Mutations in a nanobody designed against a RelE/ParE family toxin

Target, a type II toxin-antitoxin system RelE/ParE family toxin from Weeksellaceae: MVEKIIWTTQAKNELFDILDYWKNRNKSTIYSQKLFQLIQNQINLIILFPEIGRKTNFEDVRVKIIKEYLLFYEVKDSNLYILTIKSSKQNPNKFRIK

Starting nanobody, numbered sequentially along the chain: QVQLQESGGGLVQAGGSLTLSCAVSGLTFSRSAMGWFRQAPGKEREFVAAISSNGGKTYYTDSVKGRFTISRDNAKNTVFLQMNSLKPEDTAVYYCAARESILRGGKRVPESYAYWGQGTQVTVSS

Predicted starting complex, target first:
Amino acid sequence: MVEKIIWTTQAKNELFDILDYWKNRNKSTIYSQKLFQLIQNQINLIILFPEIGRKTNFEDVRVKIIKEYLLFYEVKDSNLYILTIKSSKQNPNKFRIK
Amino acid sequence: QVQLQESGGGLVQAGGSLTLSCAVSGLTFSRSAMGWFRQAPGKEREFVAAISSNGGKTYYTDSVKGRFTISRDNAKNTVFLQMNSLKPEDTAVYYCAARESILRGGKRVPESYAYWGQGTQVTVSS
Repeated sequence: MVEKIIWTTQAKNELFDILDYWKNRNKSTIYSQKLFQLIQNQINLIILFPEIGRKTNFEDVRVKIIKEYLLFYEVKDSNLYILTIKSSKQNPNKFRIK
Repeated sequence: QVQLQESGGGLVQAGGSLTLSCAVSGLTFSRSAMGWFRQAPGKEREFVAAISSNGGKTYYTDSVKGRFTISRDNAKNTVFLQMNSLKPEDTAVYYCAARESILRGGKRVPESYAYWGQGTQVTVSS
């Protein structure tokens, strides 16, 4: 049951950095806009079926792979929390998943 | 009270087609999002497809896009998965899932949990 989508400060900053990285790398917002819409579409699916993400070692925290990114989320008290977004190419030990 | 009954699974050769059905009772189907998940031996259950309660939005995992179609018939309380161009990697137990929306404080919100069927086996031989 999801009434609100709550982005942590960390996740907001990570999303902004990801979108800004691609804008600067490509000298265009085209891919950043497509990636943002893909992330939003996956969030809408998570609202319908939070179970689409894999379980992690953290209680109630799940992860969904979106392109090269890992979206960590949790449903608690009727809220969908977007906890953090990590690149799959970053050090995997920086955020525990076991 | 709530029952989800999958049917239509079976053995089919690669390149073939199957249509899965899931009949739903004990909930308000027209207010429920419906989904199909699958689990191959030794693997975690994975998402296949979902459809919103009014049928206006559909979602697919990348590996089935263009081959599978989810649909619903609210008059028959049934969700379908049309599977075309089947591949051996589509072999799995396929599960139907439902998540009903309810009114809380004048707003329609999804239930805290989903209901699941028992599953139907799909085997695709090469």

All structures and binding outcomes here come from computation, not from experiment.

The first round changes alanine 33 to serine and glycine 35 to leucine, both in the nanobody's CDR1. Against the starting design, the variant loses heavily on predicted affinity. Ala33 originally rests against target Leu48 and Phe49, and Gly35 grazes Phe49. The variant cannot be placed reliably, but a hydroxyl beside these hydrophobic residues or a leucine in a glycine's space could each be responsible. The starting sequence remains the working design.

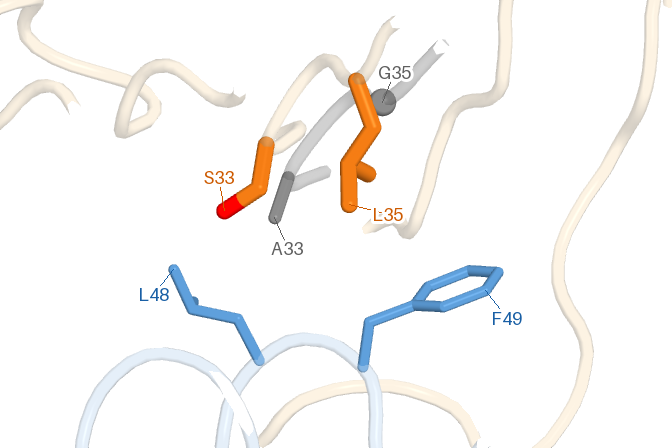
Alanine 33 to serine and glycine 35 to leucine near target Leu48 and Phe49, with old side chains in gray, new ones in orange and target residues in blue. These views use one predicted model apiece and draw its polar contacts as dashes; the text follows the consensus of the predictions, so the two can differ.

Round 2 changes alanine 33 to valine and, in CDR3, arginine 104 to glutamine. This binder is expected to bind less avidly than the working design and is dropped. Its position on the target is uncertain. Arg104 has no lasting contact to lose at this stage, which suggests that branched valine fits poorly beside target Leu48 and Phe49.

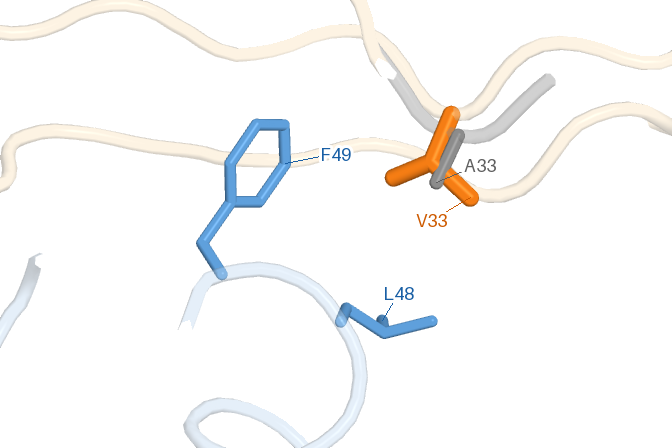
Alanine 33 to valine, with target Leu48 and Phe49.

Round 3 changes tyrosine 59, in CDR2, to arginine and arginine 104 to asparagine. Carrying both, the nanobody is predicted to be a far weaker binder, so neither is kept. Tyr59 lies across Asn41, Leu45 and Leu48 on a target helix, and no dependable binding mode emerges without it. A flexible, charged chain is probably a poor substitute for a flat ring over leucines.

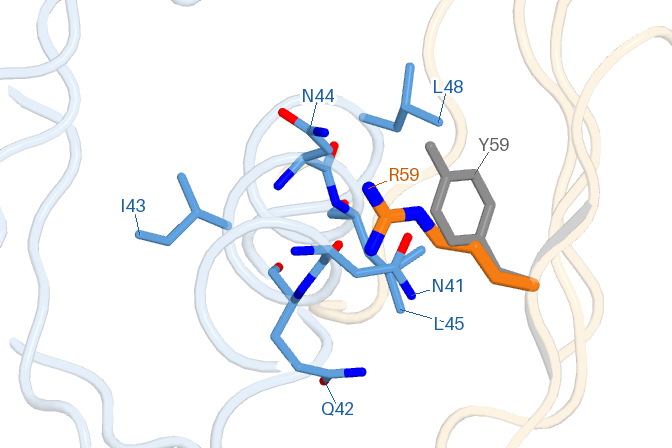
Tyrosine 59 to arginine, overlaid on the earlier design's pose, with target Asn41, Asn44, Leu45, Leu48 and neighbors.

Round 4 changes asparagine 54 to isoleucine in CDR2 and tyrosine 113 to glutamate in CDR3. The variant wins on predicted affinity and becomes the working design. Neither position holds a consistent contact with the target before or after, so the contacts leave this gain unexplained.

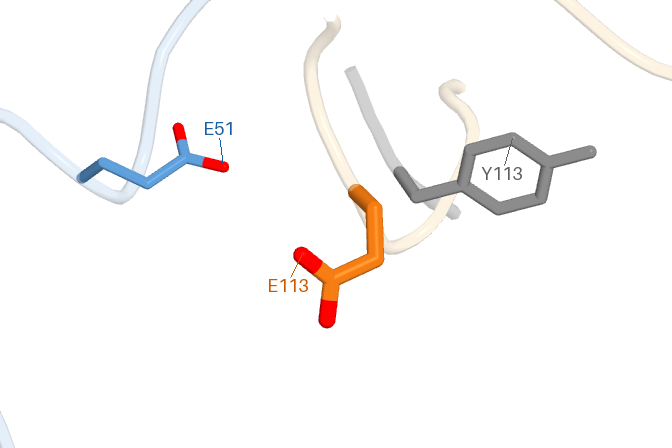
Tyrosine 113 to glutamate, with target Glu51.

Round 5 changes tyrosine 59 to glutamate and glutamate 113 to threonine. The resulting binder is expected to bind much less avidly than the working design and is discarded. Tyr59 by now covers target Asn44 as well as Asn41, Leu45 and Leu48, whereas the variant has no trustworthy placement. Burying a carboxylate against leucines is a plausible cost, although the round also replaces the recently adopted Glu113.

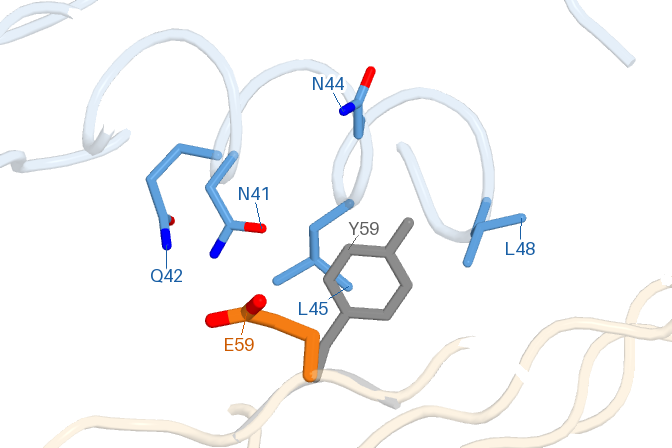
Tyrosine 59 to glutamate, overlaid on the earlier design's pose, with target Asn41, Gln42, Asn44, Leu45 and Leu48.

Round 6 changes arginine 99 to lysine and lysine 107 to glutamate, both in CDR3. With these, the nanobody is predicted to be a weaker binder, and the working design stands. Arg99 forms a salt bridge with target Glu51 and a hydrogen bond to the backbone of target Leu48. Lysine keeps the salt bridge and leans against target Phe49, but loses the hydrogen bond. Position 107 stays clear of the target, so arginine's broad guanidinium group may be what is missed.

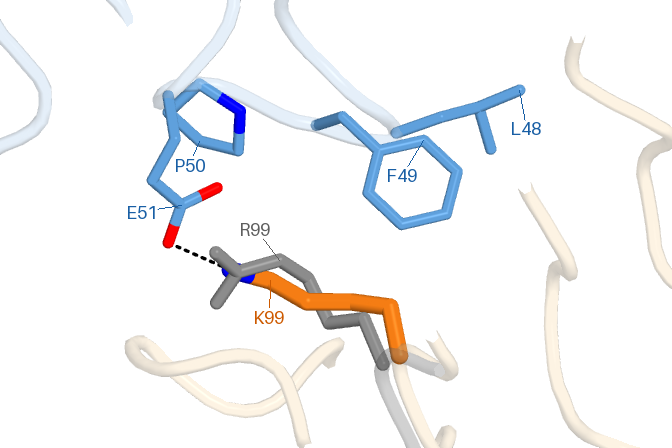
Arginine 99 to lysine, with target Leu48, Phe49, Pro50 and Glu51.

Round 7 changes glycine 35 to glutamine, tyrosine 59 to phenylalanine and, in CDR3, alanine 114 to serine. Against the working design, the variant loses by a wide margin on predicted affinity and is set aside. No reliable complex is obtained. Gly35 and Ala114 only brush target Phe49 and Glu51, respectively, and phenylalanine preserves the ring at 59. The most drastic change, and so the likeliest cause, is the large polar glutamine beside Phe49.

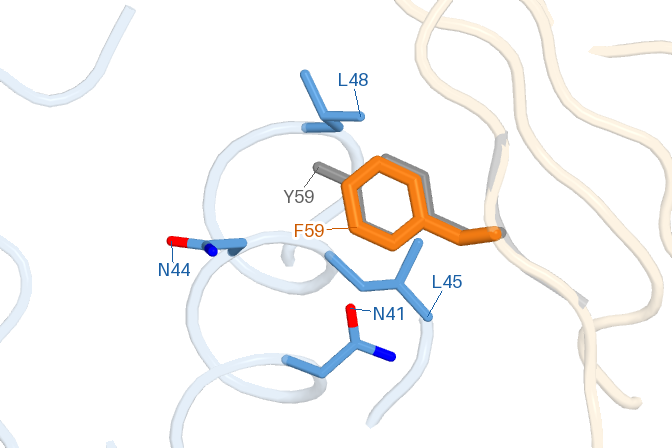
Tyrosine 59 to phenylalanine, overlaid on the earlier design's pose, with target Asn41, Asn44, Leu45 and Leu48.

Round 8 changes alanine 97 to valine and arginine 99 to glutamine, both in CDR3. This binder is expected to bind far less avidly than the working design and is not retained. Its placement is unresolved, but neutral glutamine cannot reproduce the salt bridge to target Glu51. Valine may also crowd target Phe49, which Ala97 just reaches.

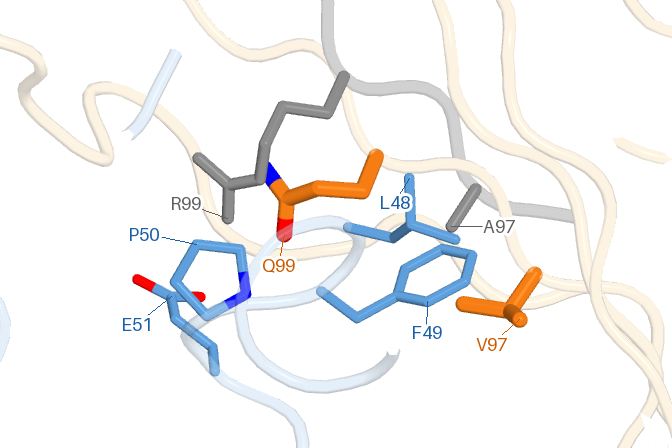
Arginine 99 to glutamine and alanine 97 to valine, with target Leu48, Phe49, Pro50 and Glu51.

Round 9 changes glycine 35 to methionine, arginine 99 to serine and, also in CDR3, valine 109 to phenylalanine. Carrying all three, the nanobody is predicted to be a much weaker binder, and none is adopted. Again the binding mode is uncertain. Serine lacks the charge and reach to engage target Glu51 as Arg99 does, methionine adds bulk beside target Phe49, and phenylalanine alters the residue resting on target Met1. Their effects cannot be separated.

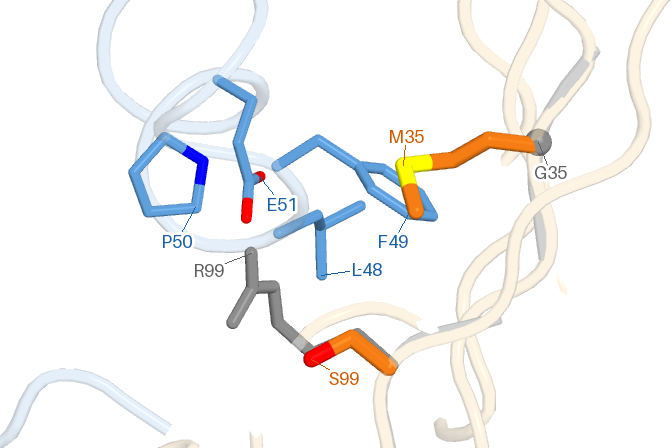
Arginine 99 to serine and glycine 35 to methionine, overlaid on the earlier design's pose, with target Leu48, Phe49, Pro50 and Glu51.

Round 10 changes serine 53 to tryptophan and tyrosine 59 to phenylalanine, both in CDR2. The variant wins on predicted affinity and becomes the working design. Ser53 makes no persistent contact, whereas Trp53 settles against target Leu48. Phe59 covers the same helix residues as the tyrosine, and nanobody Pro110 gains contact with target Ile47. The added hydrophobic contact probably helps, and the hydroxyl at 59 appears dispensable, pointing to the other mutations as the source of the loss in round 7.

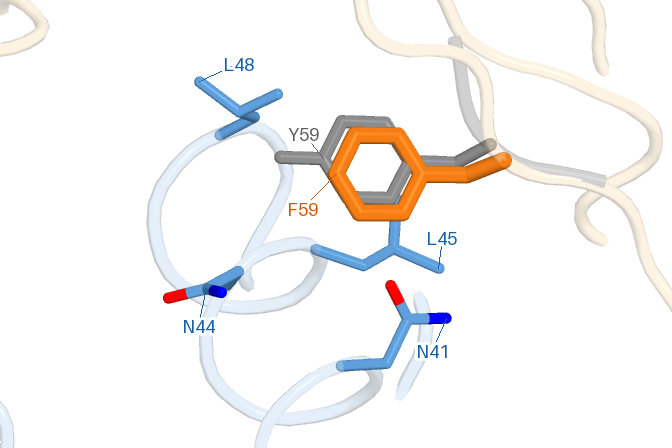
Tyrosine 59 to phenylalanine, with target Asn41, Asn44, Leu45 and Leu48.

Round 11 changes methionine 34 to phenylalanine in CDR1, and arginine 108 to tryptophan and alanine 114 to leucine in CDR3. This binder is expected to bind more avidly than the working design and replaces it. Where Ala114 merely skims target Glu51, the longer Leu114 presses against both Glu51 and Phe49. Position 34 remains marginal to Phe49, and position 108 stays off the target. Leucine is therefore the most evident contributor, although it is not tested alone.

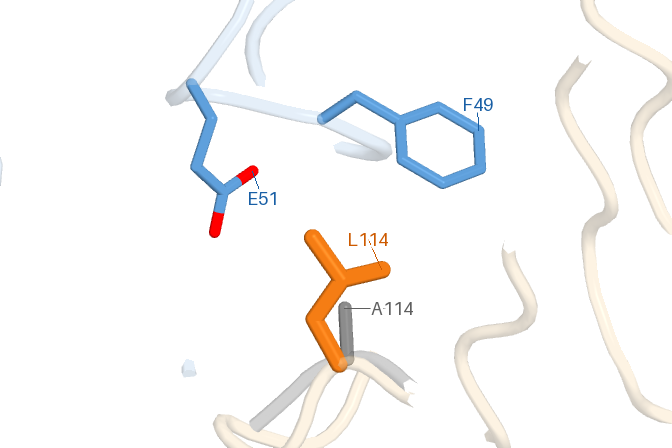
Alanine 114 to leucine, with target Phe49 and Glu51.

Round 12 changes phenylalanine 59 to tryptophan and leucine 114 to isoleucine. With this pair, the nanobody is predicted to be a far weaker binder, and the working design is unchanged. Trp59 keeps the helix contacts and adds hydrogen bonding to target Asn41, including its backbone. Ile114, however, retains target Phe49 but not Glu51. Nanobody Arg99 loses its salt bridge to Glu51 while gaining a hydrogen bond to the backbone of target Ile47, and Arg104 replaces Val109 against target Met1. The new hydrogen bonds apparently do not compensate for disengaging Glu51.

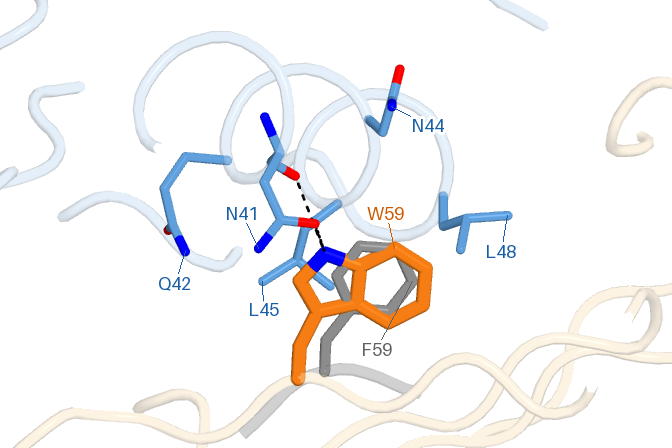
Phenylalanine 59 to tryptophan, with target Asn41, Gln42, Asn44, Leu45 and Leu48.

Round 13 changes serine 52 to isoleucine in CDR2 and serine 112 to tyrosine in CDR3. Against the working design, the variant loses heavily on predicted affinity and is dropped. Ser52 lies at the edge of target Leu48, and Ser112 sits against target Met1. The variant finds no well-defined position, possibly because one or both sites lack room for a large side chain.

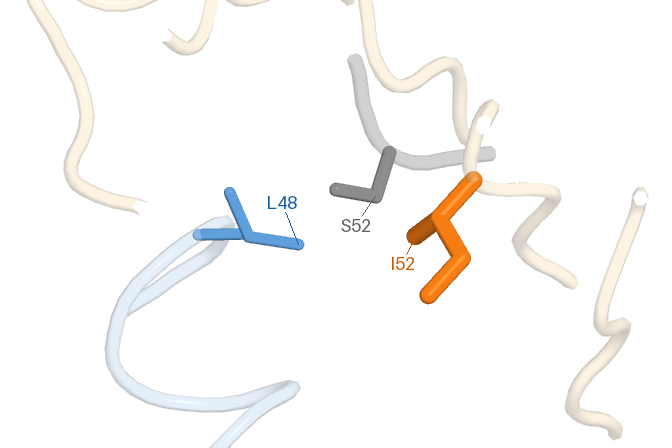
Serine 52 to isoleucine, with target Leu48.

Round 14 changes phenylalanine 59 to asparagine and leucine 114 to glutamine. The resulting binder is expected to bind much less avidly than the working design and is discarded. It cannot be positioned with confidence. Both mutations put polar amides in place of hydrophobic groups, likely weakening the cover over target Leu45 and Leu48 at one site and Phe49 at the other.

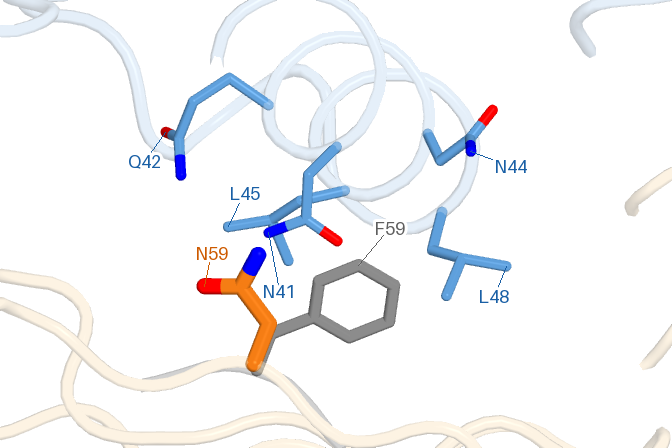
Phenylalanine 59 to asparagine, overlaid on the earlier design's pose, with target Asn41, Gln42, Asn44, Leu45 and Leu48.

Round 15 returns phenylalanine 34 to methionine and changes glutamate 111, in CDR3, to glycine. Carrying these, the nanobody is predicted to be a stronger binder and becomes the working design. Positions 34 and 111 still only graze target Phe49 and Met1, respectively. The differences appear elsewhere in CDR3, where Ile102 and Arg104 now meet target Met1 and Pro110 reaches target Leu48. Glycine may let the loop settle closer, and Phe34 seems unnecessary for the gain in round 11.

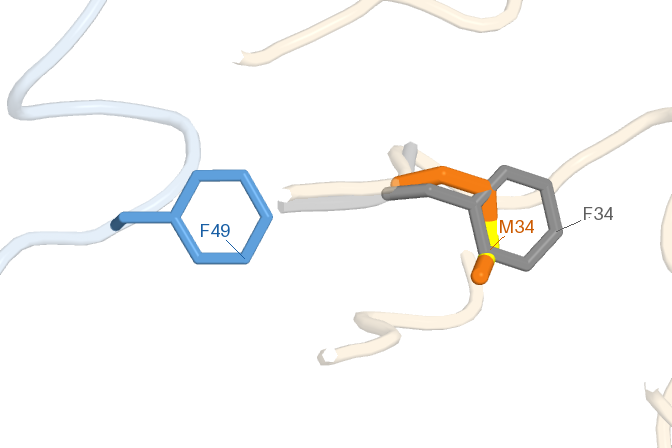
Phenylalanine 34 to methionine, with target Phe49.

Round 16 changes serine 52 to threonine and serine 112 to aspartate. The variant loses by a large margin on predicted affinity, and the working design stands. Asp112, like the serine, is only fleetingly near target Met1, while Thr52 gives up the slight contact with target Leu48. Nanobody Trp53 and Phe59 both lose Leu48, and Phe59 also loses target Asn44. Together with the isoleucine result, this suggests that a branched residue at 52 disturbs CDR2, although both variants also alter position 112.

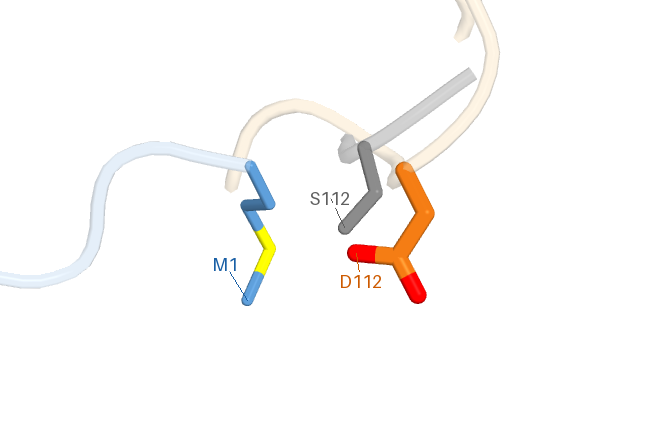
Serine 112 to aspartate, with the old binder overlaid on the new pose and target Met1 shown.

Round 17 changes serine 52 to alanine and arginine 104 to histidine. This binder is expected to bind about as avidly as the working design, which is retained. Ala52 keeps the light touch on target Leu48, consistent with a site that accepts small residues. Arg104 at this stage lies against target Met1 and Glu3 and forms a salt bridge with Glu3. Histidine keeps both neighbors and substitutes a hydrogen bond, which appears to suffice, even though nanobody Pro110 loses Leu48.

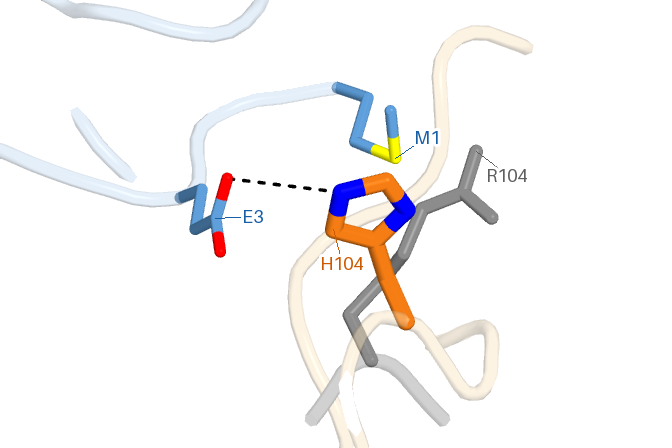
Arginine 104 to histidine, with target Met1 and Glu3.

Round 18 changes alanine 33 to leucine, arginine 104 to glutamate and glycine 111 to valine. With all three, the nanobody is predicted to be a much weaker binder and is set aside. Leu33 adds target Leu45 to Leu48 and Phe49, but the nanobody shifts: its Phe37 loses target Ile52, and its Phe59 loses target Asn41 and Asn44. Glu104 leaves target Met1 and Glu3, plausibly repelled by the latter's like charge. Val111 remains peripheral to Met1, which Pro110 now contacts. Bulk at 33 may be what displaces the binder.

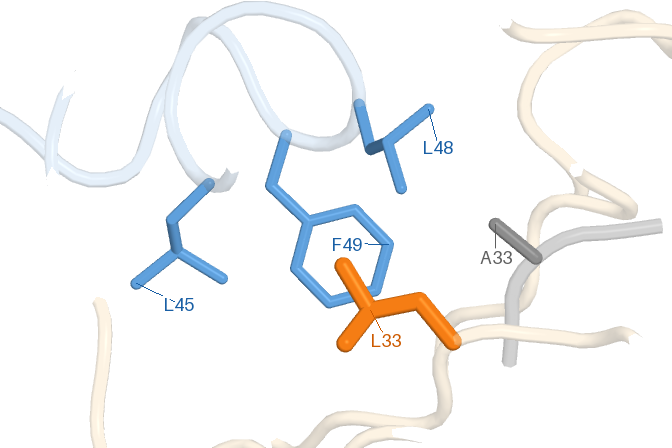
Alanine 33 to leucine, with target Leu45, Leu48 and Phe49.

Round 19 changes glycine 35 to alanine and arginine 104 to threonine. Against the working design, the variant loses on predicted affinity and is not adopted. Ala35 contacts target Phe49 more fully than glycine does, and nanobody Arg99 also gains Phe49, but Phe37 loses it, and Phe59 and Pro110 lose target Leu48. The short Thr104 only skims target Glu3, giving up the salt bridge and Met1. Even a methyl group at 35 may disturb the fit, though the losses at 104 could also account for the result.

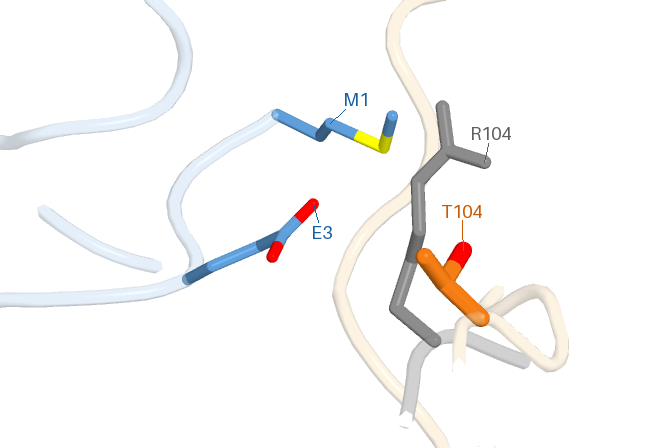
Arginine 104 to threonine, with target Met1 and Glu3.

The best design overall comes from round 15. It is predicted to bind far better than the starting nanobody, with a confidently modelled interface, and differs from it by Trp53, Ile54, Phe59, Trp108, Gly111, Glu113 and Leu114.

Final sequence: QVQLQESGGGLVQAGGSLTLSCAVSGLTFSRSAMGWFRQAPGKEREFVAAISWIGGKTFYTDSVKGRFTISRDNAKNTVFLQMNSLKPEDTAVYYCAARESILRGGKWVPGSELYWGQGTQVTVSS

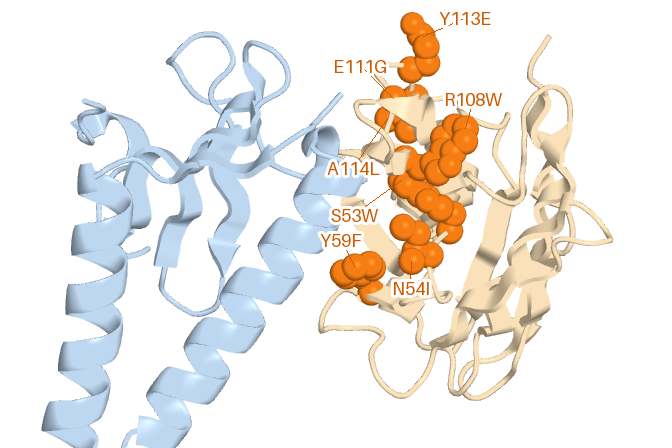
The final complex, with the target in pale blue, the binder in pale orange and side chains that differ from the start as orange spheres.

For this target, the predictions favor a binder that covers the hydrophobic patch of Leu45, Leu48, Phe49 and Ile52 with closely fitted side chains. On the nanobody, that means phenylalanine or tyrosine at 59 across the target helix, tryptophan at 53 against Leu48, and leucine at 114 against Phe49 and Glu51. Framework Phe37 and Phe47 complete this surface, although they are never varied. Small residues are favored among the larger ones: alanine at 33, glycine at 35, and serine or alanine at 52.

The favored designs also pair charges around the patch. Nanobody Arg99 engages target Glu51 and the Leu48 backbone, and the unvaried Glu44 meets target Arg54. At the target's N-terminus, nanobody Ile102 and Val109 rest against Met1, glycine at 111 may help the loop approach, and arginine or histidine at 104 provides a partner for Glu3.

The predictions disfavor added bulk at nanobody positions 33, 35 and 52, polar or charged replacements for the ring at 59, polar residues at 114, any tested substitute for Arg99, and an acid facing target Glu3. A new contact is not favored when it comes at the expense of established ones. Because every round combines mutations, these preferences for single positions remain inferences.